The target is a helix-turn-helix protein from Paenibacillus.

Target sequence: MSNKSNEKITTIGLDIRESRLKLKYSQAQLALKLDVDKTTISAWERDIRFPNEDYLLRLSTVLGLSLRHLLMVSKNKKMAGLTT

Starting nanobody, numbered sequentially along its chain: QVQLVESGGGLVQAGGSLRLSCAASGFTSSIKLMAWFRRAPGKEREFVAAIDVSDDSTYYADSVKGRFTISRDHAKNTVSLQMNSLRPEDTAVYYCAAVAEIRDPSKILRVYLYWGQGTRVTVSA

A model of the two together, with the target as the first chain:
Amino acid sequence: MSNKSNEKITTIGLDIRESRLKLKYSQAQLALKLDVDKTTISAWERDIRFPNEDYLLRLSTVLGLSLRHLLMVSKNKKMAGLTT
Amino acid sequence: QVQLVESGGGLVQAGGSLRLSCAASGFTSSIKLMAWFRRAPGKEREFVAAIDVSDDSTYYADSVKGRFTISRDHAKNTVSLQMNSLRPEDTAVYYCAAVAEIRDPSKILRVYLYWGQGTRVTVSA
Repeated sequence: MSNKSNEKITTIGLDIRESRLKLKYSQAQLALKLDVDKTTISAWERDIRFPNEDYLLRLSTVLGLSLRHLLMVSKNKKMAGLTT
Repeated sequence: QVQLVESGGGLVQAGGSLRLSCAASGFTSSIKLMAWFRRAPGKEREFVAAIDVSDDSTYYADSVKGRFTISRDHAKNTVSLQMNSLRPEDTAVYYCAAVAEIRDPSKILRVYLYWGQGTRVTVSA
């Protein structure tokens, strides 16, 4: 039986952080896999900066996150106009 | 490493249909996800659809859900986008993208995103 999927509204940063920690990756290790600076990971996890759609696809693959979930969360960010 | 070539774009009247194709070559066994994006004149590139290579799970942007279908041919490493009930707002250059996990020369397993050059779709009123 699949896990119940709802209810909490999460941020993209919380999803990234929780998934990274579940996989036991440091921020530096995740940064190496994505070829970005560690500070980029930190900024994403703190919701200071947001991954563009290129990185959302790559994050989905690296972290095993649902692409549907990431795109839903990203839409809320897009309505706020905070993309880079 | 991975090359993507789109085809199938063209001019079509509103309400019509087109089928786009994207052929992948190179390190195709490393591909984990294939996707379509589009860029309309004067706008930022936006996500259209994706398919997970491992289980063929599909994902769609709300603006195309119910009208577009992504599928792939496992034997040919191709992904297709069937576009039905086309609207003038669907006019854009459509880009194929692939996410691949490849070990680089430093032996780090990295996740790369590859892009095709795009195919133009024009939907006339």

All structures and changes in binding described here are computed predictions, with nothing measured in the lab.

## Candidate 1: Y59R

The binder's Tyr59, in CDR2, rests against target Leu67. What happens when arginine replaces the aromatic ring?

Result: The candidate is predicted to bind worse than the starting design, which remains the incumbent. It has no reliable modelled pose, but a charged side chain is plausibly a poorer partner for leucine.

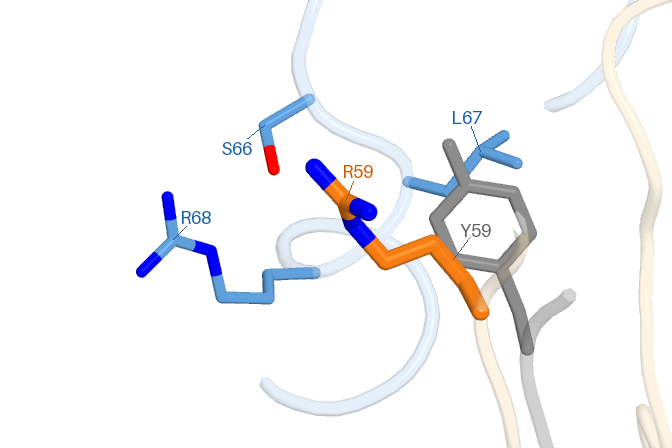
Y59R is shown near target Ser66, Leu67 and Arg68, with the old side chain gray, the new one orange and target residues blue. These views use one predicted model apiece and draw its polar contacts as dashes; the text goes by what most predictions agree on, which may be fewer bonds.

## Candidate 2: R110Y+V111Q

In CDR3, Arg110 hydrogen-bonds to the backbone of target Leu32, lies against Lys33 and forms a salt bridge with Asp35. Its neighbour Val111 makes backbone hydrogen bonds to target Lys33 and Arg58 and packs against Arg58 and Val62. Can tyrosine and glutamine stand in?

Result: The pair is predicted to bind far worse, and its placement is uncertain. This candidate alone cannot show which substitution is responsible.

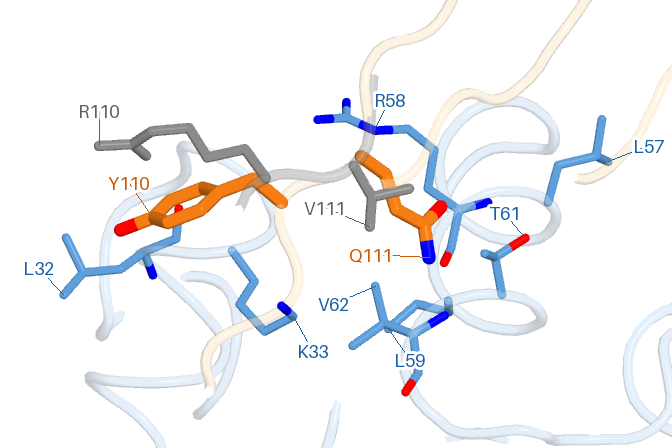
R110Y+V111Q is overlaid on the incumbent's pose near target Leu32, Lys33, Arg58 and Val62.

## Candidate 3: V111Q

What if the binder keeps Arg110 and changes only Val111, which sits against target Arg58 and Val62?

Result: This too is predicted to bind far worse, again without a dependable pose. Glutamine alone is enough to do the damage, probably because a longer, polar side chain fits poorly where compact valine packs.

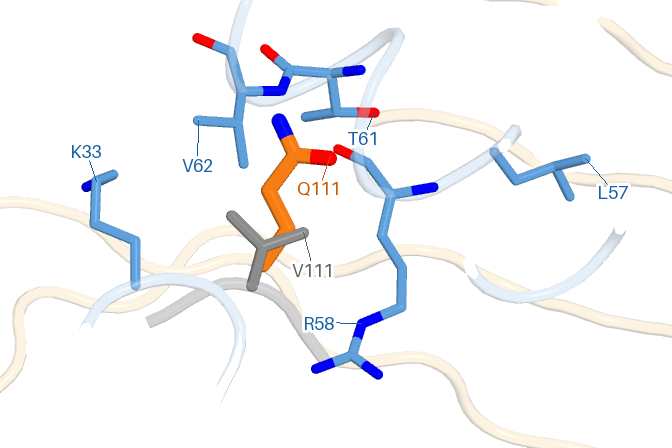
V111Q is overlaid on the incumbent's pose near target Lys33, Arg58, Thr61 and Val62.

## Candidate 4: L109P

Leu109 in CDR3 makes a backbone hydrogen bond to target Lys33. How does the loop respond to a rigid proline?

Result: Predicted binding is about the same, so the incumbent stays. Pro109 keeps the bond, although binder Arg110 loses its own to target Leu32. A contact made through the backbone apparently has little need of the leucine side chain.

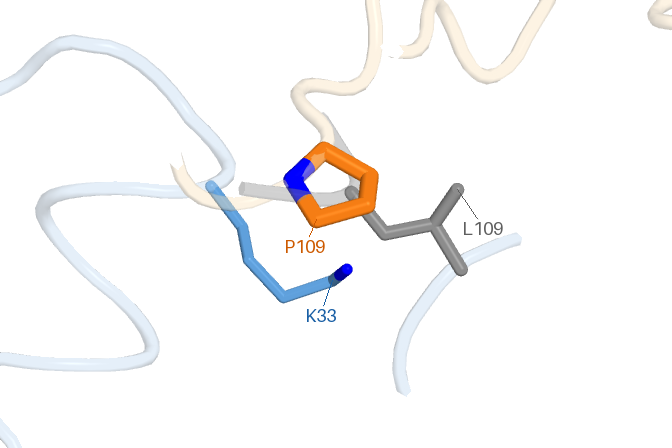
L109P is shown beside target Lys33.

## Candidate 5: K32R+R110G

The binder's Lys32, in CDR1, touches target Thr61, while its Arg110 engages target Leu32, Lys33 and Asp35. What follows from swapping one positive side chain for another and removing the second?

Result: The candidate is predicted to bind worse, and no trustworthy pose emerges. Losing the Arg110 contacts is a likely cause, though the two effects are not separated.

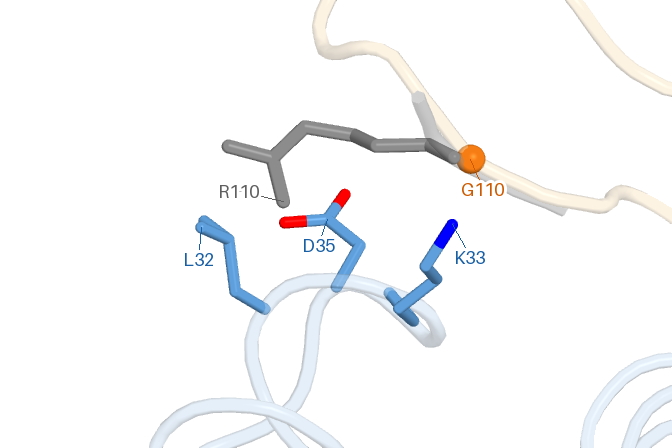
R110G is shown with target Leu32, Lys33 and Asp35.

## Candidate 6: Y112R

Tyr112 in CDR3 only grazes target Arg58. What does an arginine do in its place?

Result: It is predicted to bind better, and Y112R joins the incumbent. Arg112 forms a salt bridge with target Asp35, so a little-used position probably gains by matching a nearby charge. Binder Phe47 and Thr58 also gain backbone hydrogen bonds to target Glu53 and Arg68, respectively, while binder Glu101 loses its salt bridge with target Lys33.

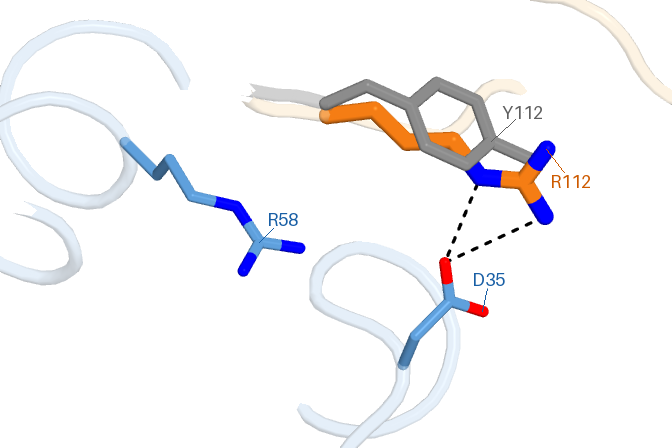
Y112R is shown with target Asp35 and Arg58.

## Candidate 7: L113T

Leu113 in CDR3 lies against two charged target residues, Asp54 and Arg58. How does a smaller side chain with a hydroxyl fare?

Result: The threonine version is predicted to bind better and becomes the incumbent. Thr113 hydrogen-bonds to both residues and still packs against Asp54. Giving these charges a polar partner seems to outweigh the loss of a salt bridge from binder Arg45 to target Asp54.

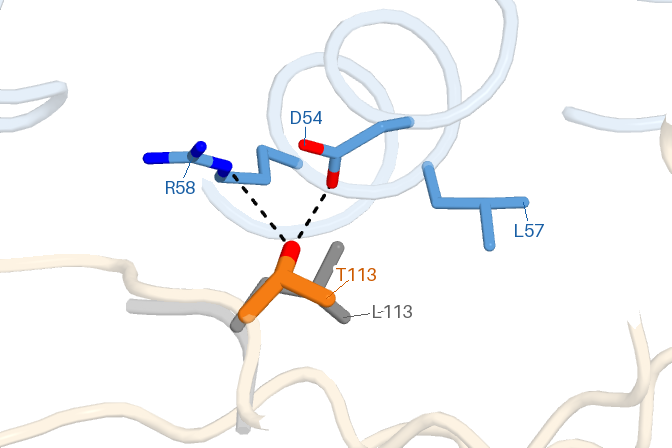
L113T is shown with target Asp54, Leu57 and Arg58.

## Candidate 8: Y59I

Binder Tyr59 now contacts both Leu67 and Arg68 of the target. Can hydrophobic isoleucine do the same job?

Result: The candidate is predicted to bind worse. Ile59 touches both residues, but binder Phe47 loses contact with target Glu53, and binder Thr58 loses its bond to target Arg68. The broad tyrosine ring may help seat this side of the interface.

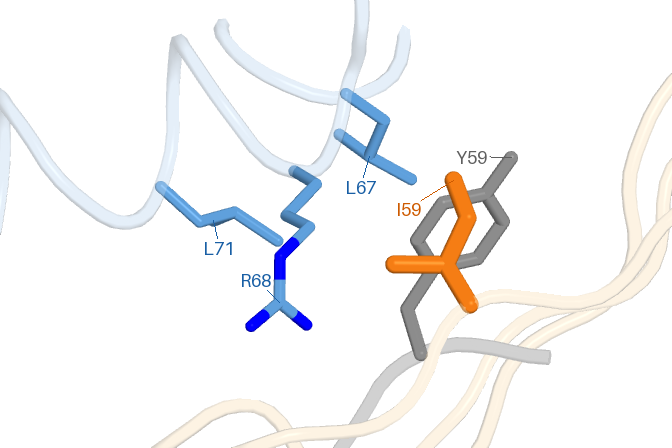
Y59I is shown with target Leu67, Arg68 and Leu71.

## Candidate 9: R110Y+R112N

Binder Arg110 and Arg112 both pair with target Asp35, and Arg110 also holds target Leu32 and Lys33. What if both become neutral?

Result: This design is predicted to bind worse, and its pose shifts. Tyr110 lies against target Lys33 and Asp35, while Asn112 hydrogen-bonds to target Arg58. These contacts probably cannot make up for the lost attraction to Asp35.

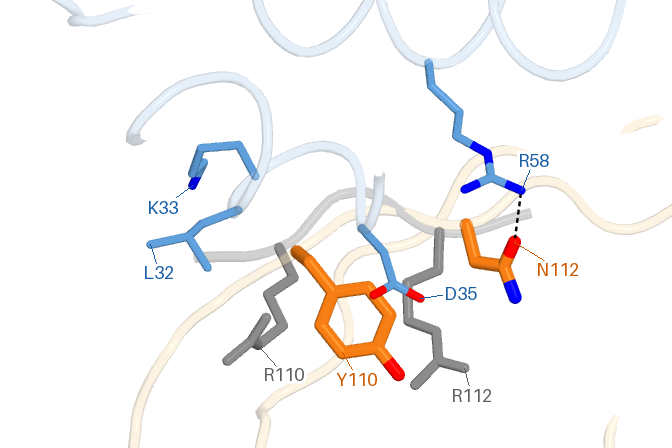
R110Y+R112N is shown with target Leu32, Lys33, Asp35 and Arg58.

## Candidate 10: L109E+T113D

Binder Leu109 now just brushes target Lys33, and Thr113 hydrogen-bonds to target Asp54 and Arg58. How do two acidic side chains fare here?

Result: The pair is predicted to bind far worse, with no reliable pose to inspect. Repulsion between Asp113 and target Asp54 is a reasonable guess, but Glu109 may contribute.

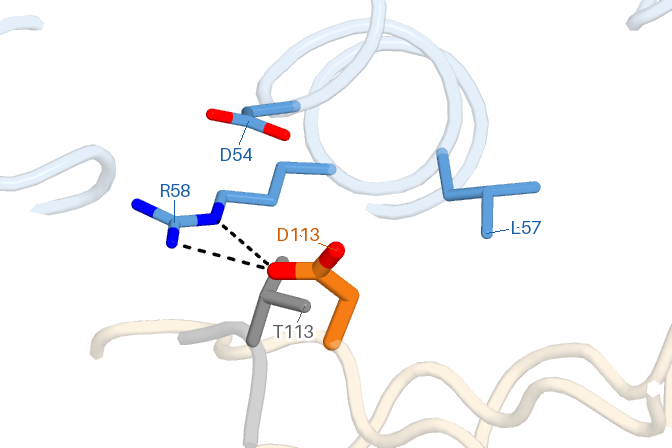
T113D is shown with target Asp54, Leu57 and Arg58.

## Candidate 11: T58Y+V111D

The backbone of Thr58, in CDR2, bonds to target Arg68. Binder Val111 nestles against target Arg58, Thr61 and Val62, with backbone bonds to Lys33 and Arg58. What do tyrosine and aspartate bring?

Result: Together they are predicted to bind far worse. Tyr58 finds no lasting contact. Asp111 keeps some packing and hydrogen-bonds to target Thr61, but the backbone bonds disappear, as does the binder's Arg112 salt bridge. As with V111Q, polarity at 111 looks costly, although T58Y may share the blame.

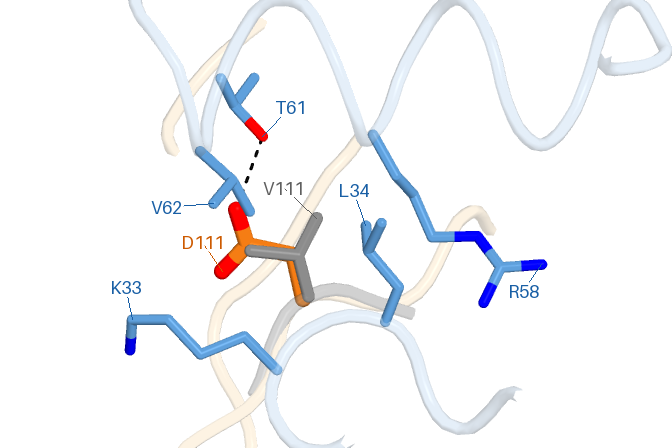
V111D is shown with target Lys33, Arg58, Thr61 and Val62.

## Candidate 12: R110T

Binder Arg110 spans target Leu32, Lys33 and Asp35. With Arg112 also pairing with Asp35, is threonine enough at 110?

Result: The candidate is predicted to bind far worse. Thr110 hardly reaches Leu32 and Lys33, and the position's hydrogen bond and salt bridge are gone. The two arginines appear to have separate jobs.

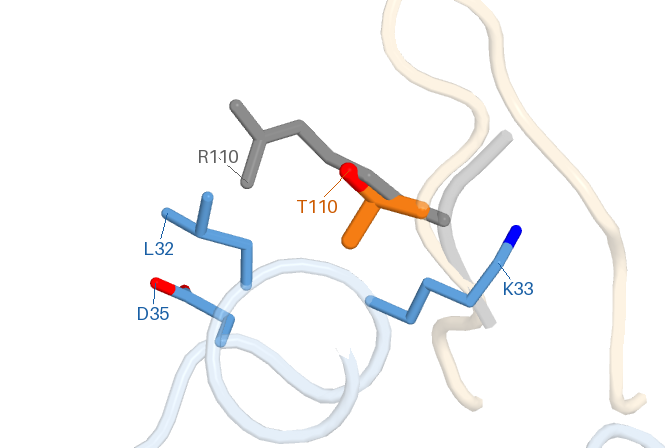
R110T is shown with target Leu32, Lys33 and Asp35.

## Candidate 13: K107G+T113S

Lys107 in CDR3 has no consistent target contact, while Thr113 bonds to target Asp54 and Arg58. What happens when both are trimmed?

Result: The trimmed design is predicted to bind worse, in a shifted pose. Gly107 also stays out of steady contact, and Ser113 bonds to Asp54 but merely rests against Arg58. Threonine's methyl group may orient its hydroxyl, or glycine may loosen the loop.

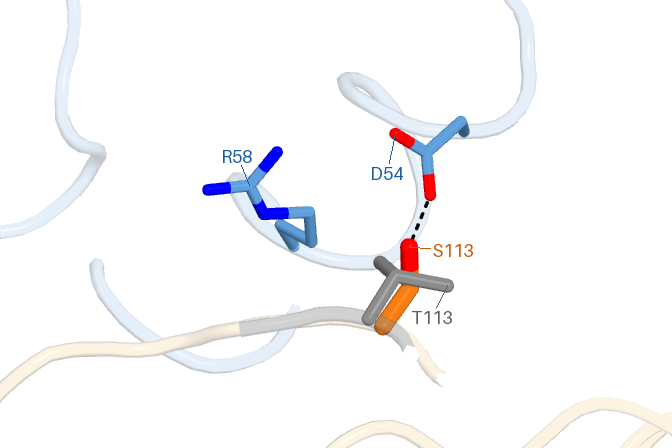
T113S is shown with target Asp54 and Arg58.

## Candidate 14: E101D

Glu101 in CDR3 leans on target Thr61. Does shortening it by one carbon matter?

Result: With aspartate, the design is predicted to bind worse. Asp101 has no stable contact, and binder Phe47 and Thr58 lose their backbone bonds to the target. Binder Leu33 and Trp115 pick up packing, so the cost may lie in a wider rearrangement.

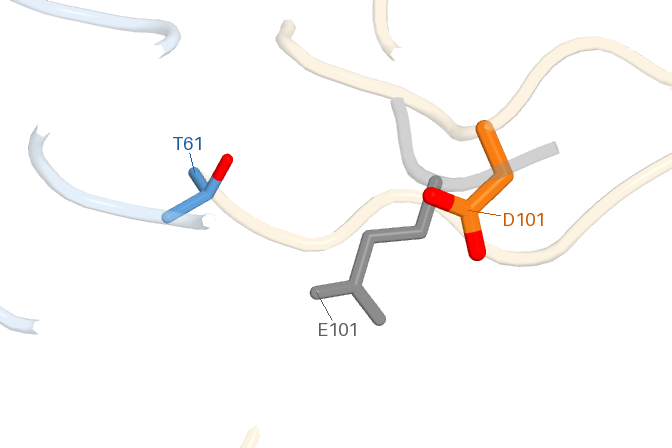
E101D is shown beside target Thr61.

## Candidate 15: L109Y

Binder Leu109 makes only glancing contact with target Lys33. What does a large aromatic ring change?

Result: Predicted binding is essentially unchanged, and the incumbent keeps leucine. Tyr109 touches Lys33 just as lightly. Together with L109P, this suggests that the side chain contributes little.

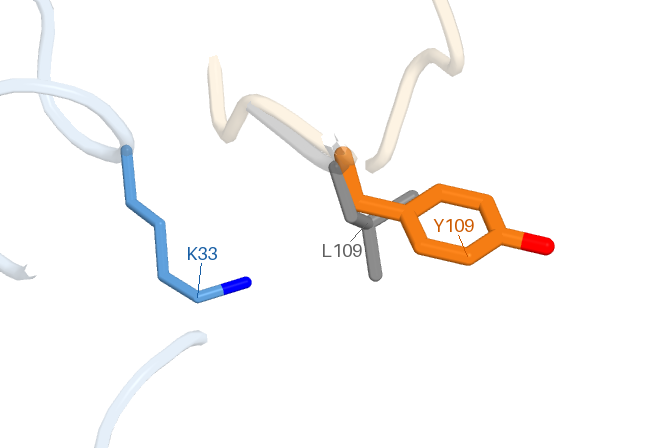
L109Y is shown beside target Lys33.

## Candidate 16: K32I+R112Y

Binder Lys32 touches target Thr61, and Arg112 pairs with target Asp35. What if the first becomes isoleucine and the second returns to tyrosine?

Result: The combination is predicted to bind worse. Ile32 still touches Thr61, and Tyr112 packs against Asp35 and hydrogen-bonds to it. A neutral partner probably serves Asp35 less well, in line with candidate 6, though K32I is not tested alone.

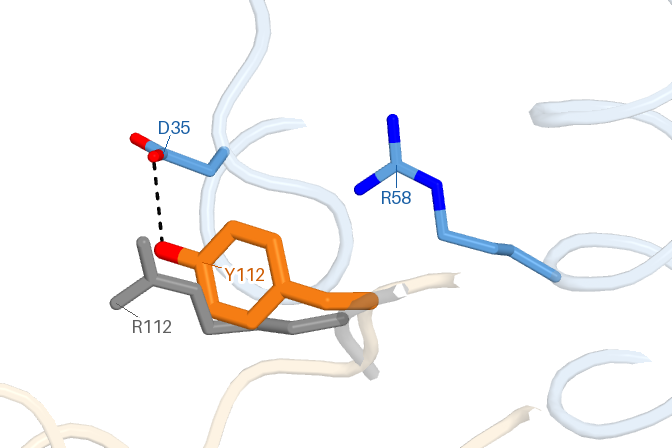
R112Y is shown with target Asp35 and Arg58.

## Candidate 17: R110W

Can tryptophan's bulk replace the hold of binder Arg110 on target Leu32, Lys33 and Asp35?

Result: The candidate is predicted to bind far worse. Trp110 retains only the packing against Lys33, and binder Thr113 loses its bond to target Arg58. Size seems no substitute for arginine's charge and hydrogen bonding.

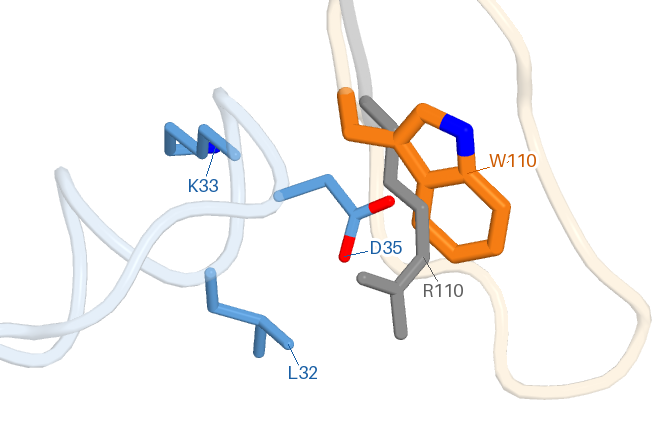
R110W is shown with target Leu32, Lys33 and Asp35.

## Candidate 18: R112D

Binder Arg112 pairs with target Asp35, but the target's positive Arg58 is also near. What does reversing the charge do?

Result: The reversal is predicted to bind far worse. The pose shifts, and Asp112 forms a salt bridge with Arg58 while sitting close to target Asp54. That repulsion and the lost Asp35 pairing likely outweigh the new bridge.

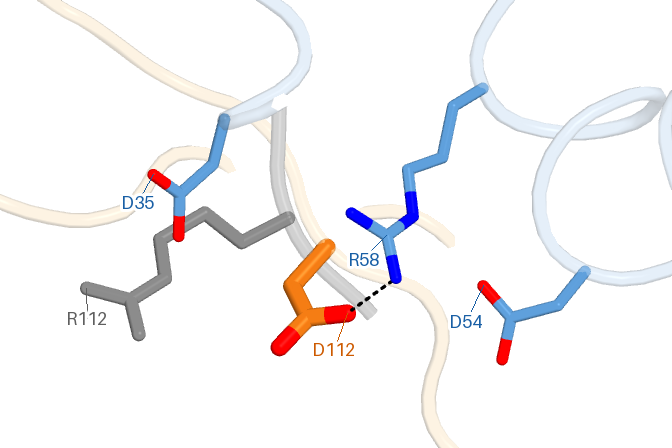
R112D is shown with target Asp35, Asp54 and Arg58.

## Candidate 19: L33F+E101A

The binder's Leu33, in CDR1, touches target Leu57, and its Glu101 touches target Thr61. What comes of enlarging one and shrinking the other?

Result: This pair is predicted to bind better and becomes the incumbent. Phe33 reaches target Leu57, Ser60 and Leu67, while Ala101 makes no lasting contact. Binder Tyr59 gains target Leu71, although binder Phe47 loses its backbone bond and Val99 loses contact with target Thr61. Broader hydrophobic packing by the ring is a plausible explanation, but neither substitution is isolated.

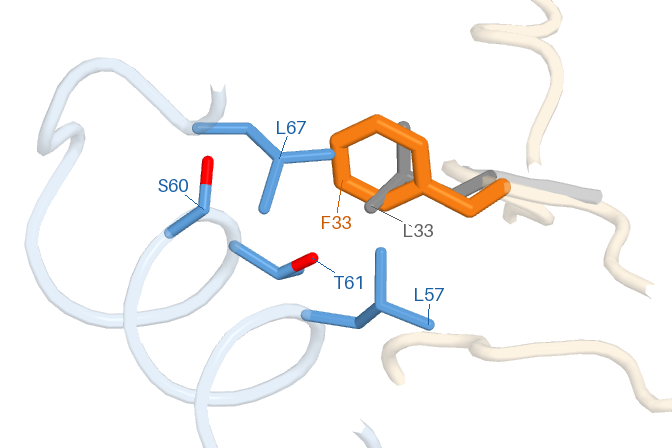
L33F is shown with target Leu57, Ser60, Thr61 and Leu67.

## What the target wants

The best design carries L33F+E101A+Y112R+L113T and is predicted to bind far better than the start.

Final sequence: QVQLVESGGGLVQAGGSLRLSCAASGFTSSIKFMAWFRRAPGKEREFVAAIDVSDDSTYYADSVKGRFTISRDHAKNTVSLQMNSLRPEDTAVYYCAAVAAIRDPSKILRVRTYWGQGTRVTVSA

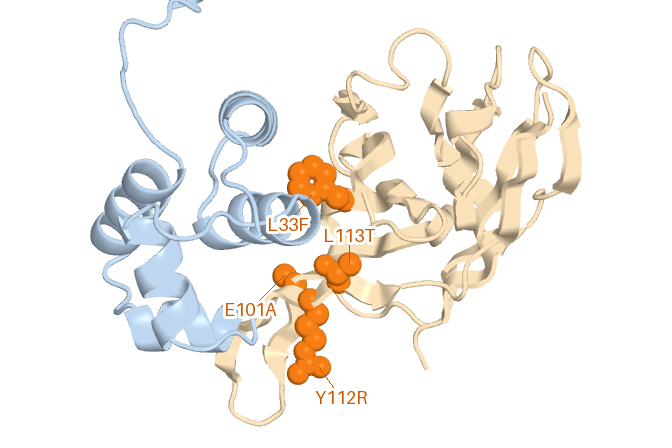
The final complex shows the target in pale blue and the binder in pale orange, with side chains that differ from the start as orange spheres.

In CDR3, the predictions favor arginine at 110 beside target Leu32, compact valine at 111 against target Arg58, Thr61 and Val62, arginine at 112, and threonine at 113 to bond with target Asp54 and Arg58. Both arginines pair with target Asp35 in earlier incumbents, but those bridges are not among the final model's contacts, so that explanation is tentative.

Across target Leu57, Leu67 and Leu71, the predictions favor aromatic packing from binder Tyr59 and from Phe33, the latter tested only with Ala101. Framework Phe37 and Phe47 add packing, and binder Asp62 pairs with target Lys75, though none of these is varied.

Binder position 109 tolerates proline or tyrosine. The predictions argue against polar side chains at 111, replacing Arg110 or Tyr59, and acidic residues near target Asp54, at binder position 112 and probably 113.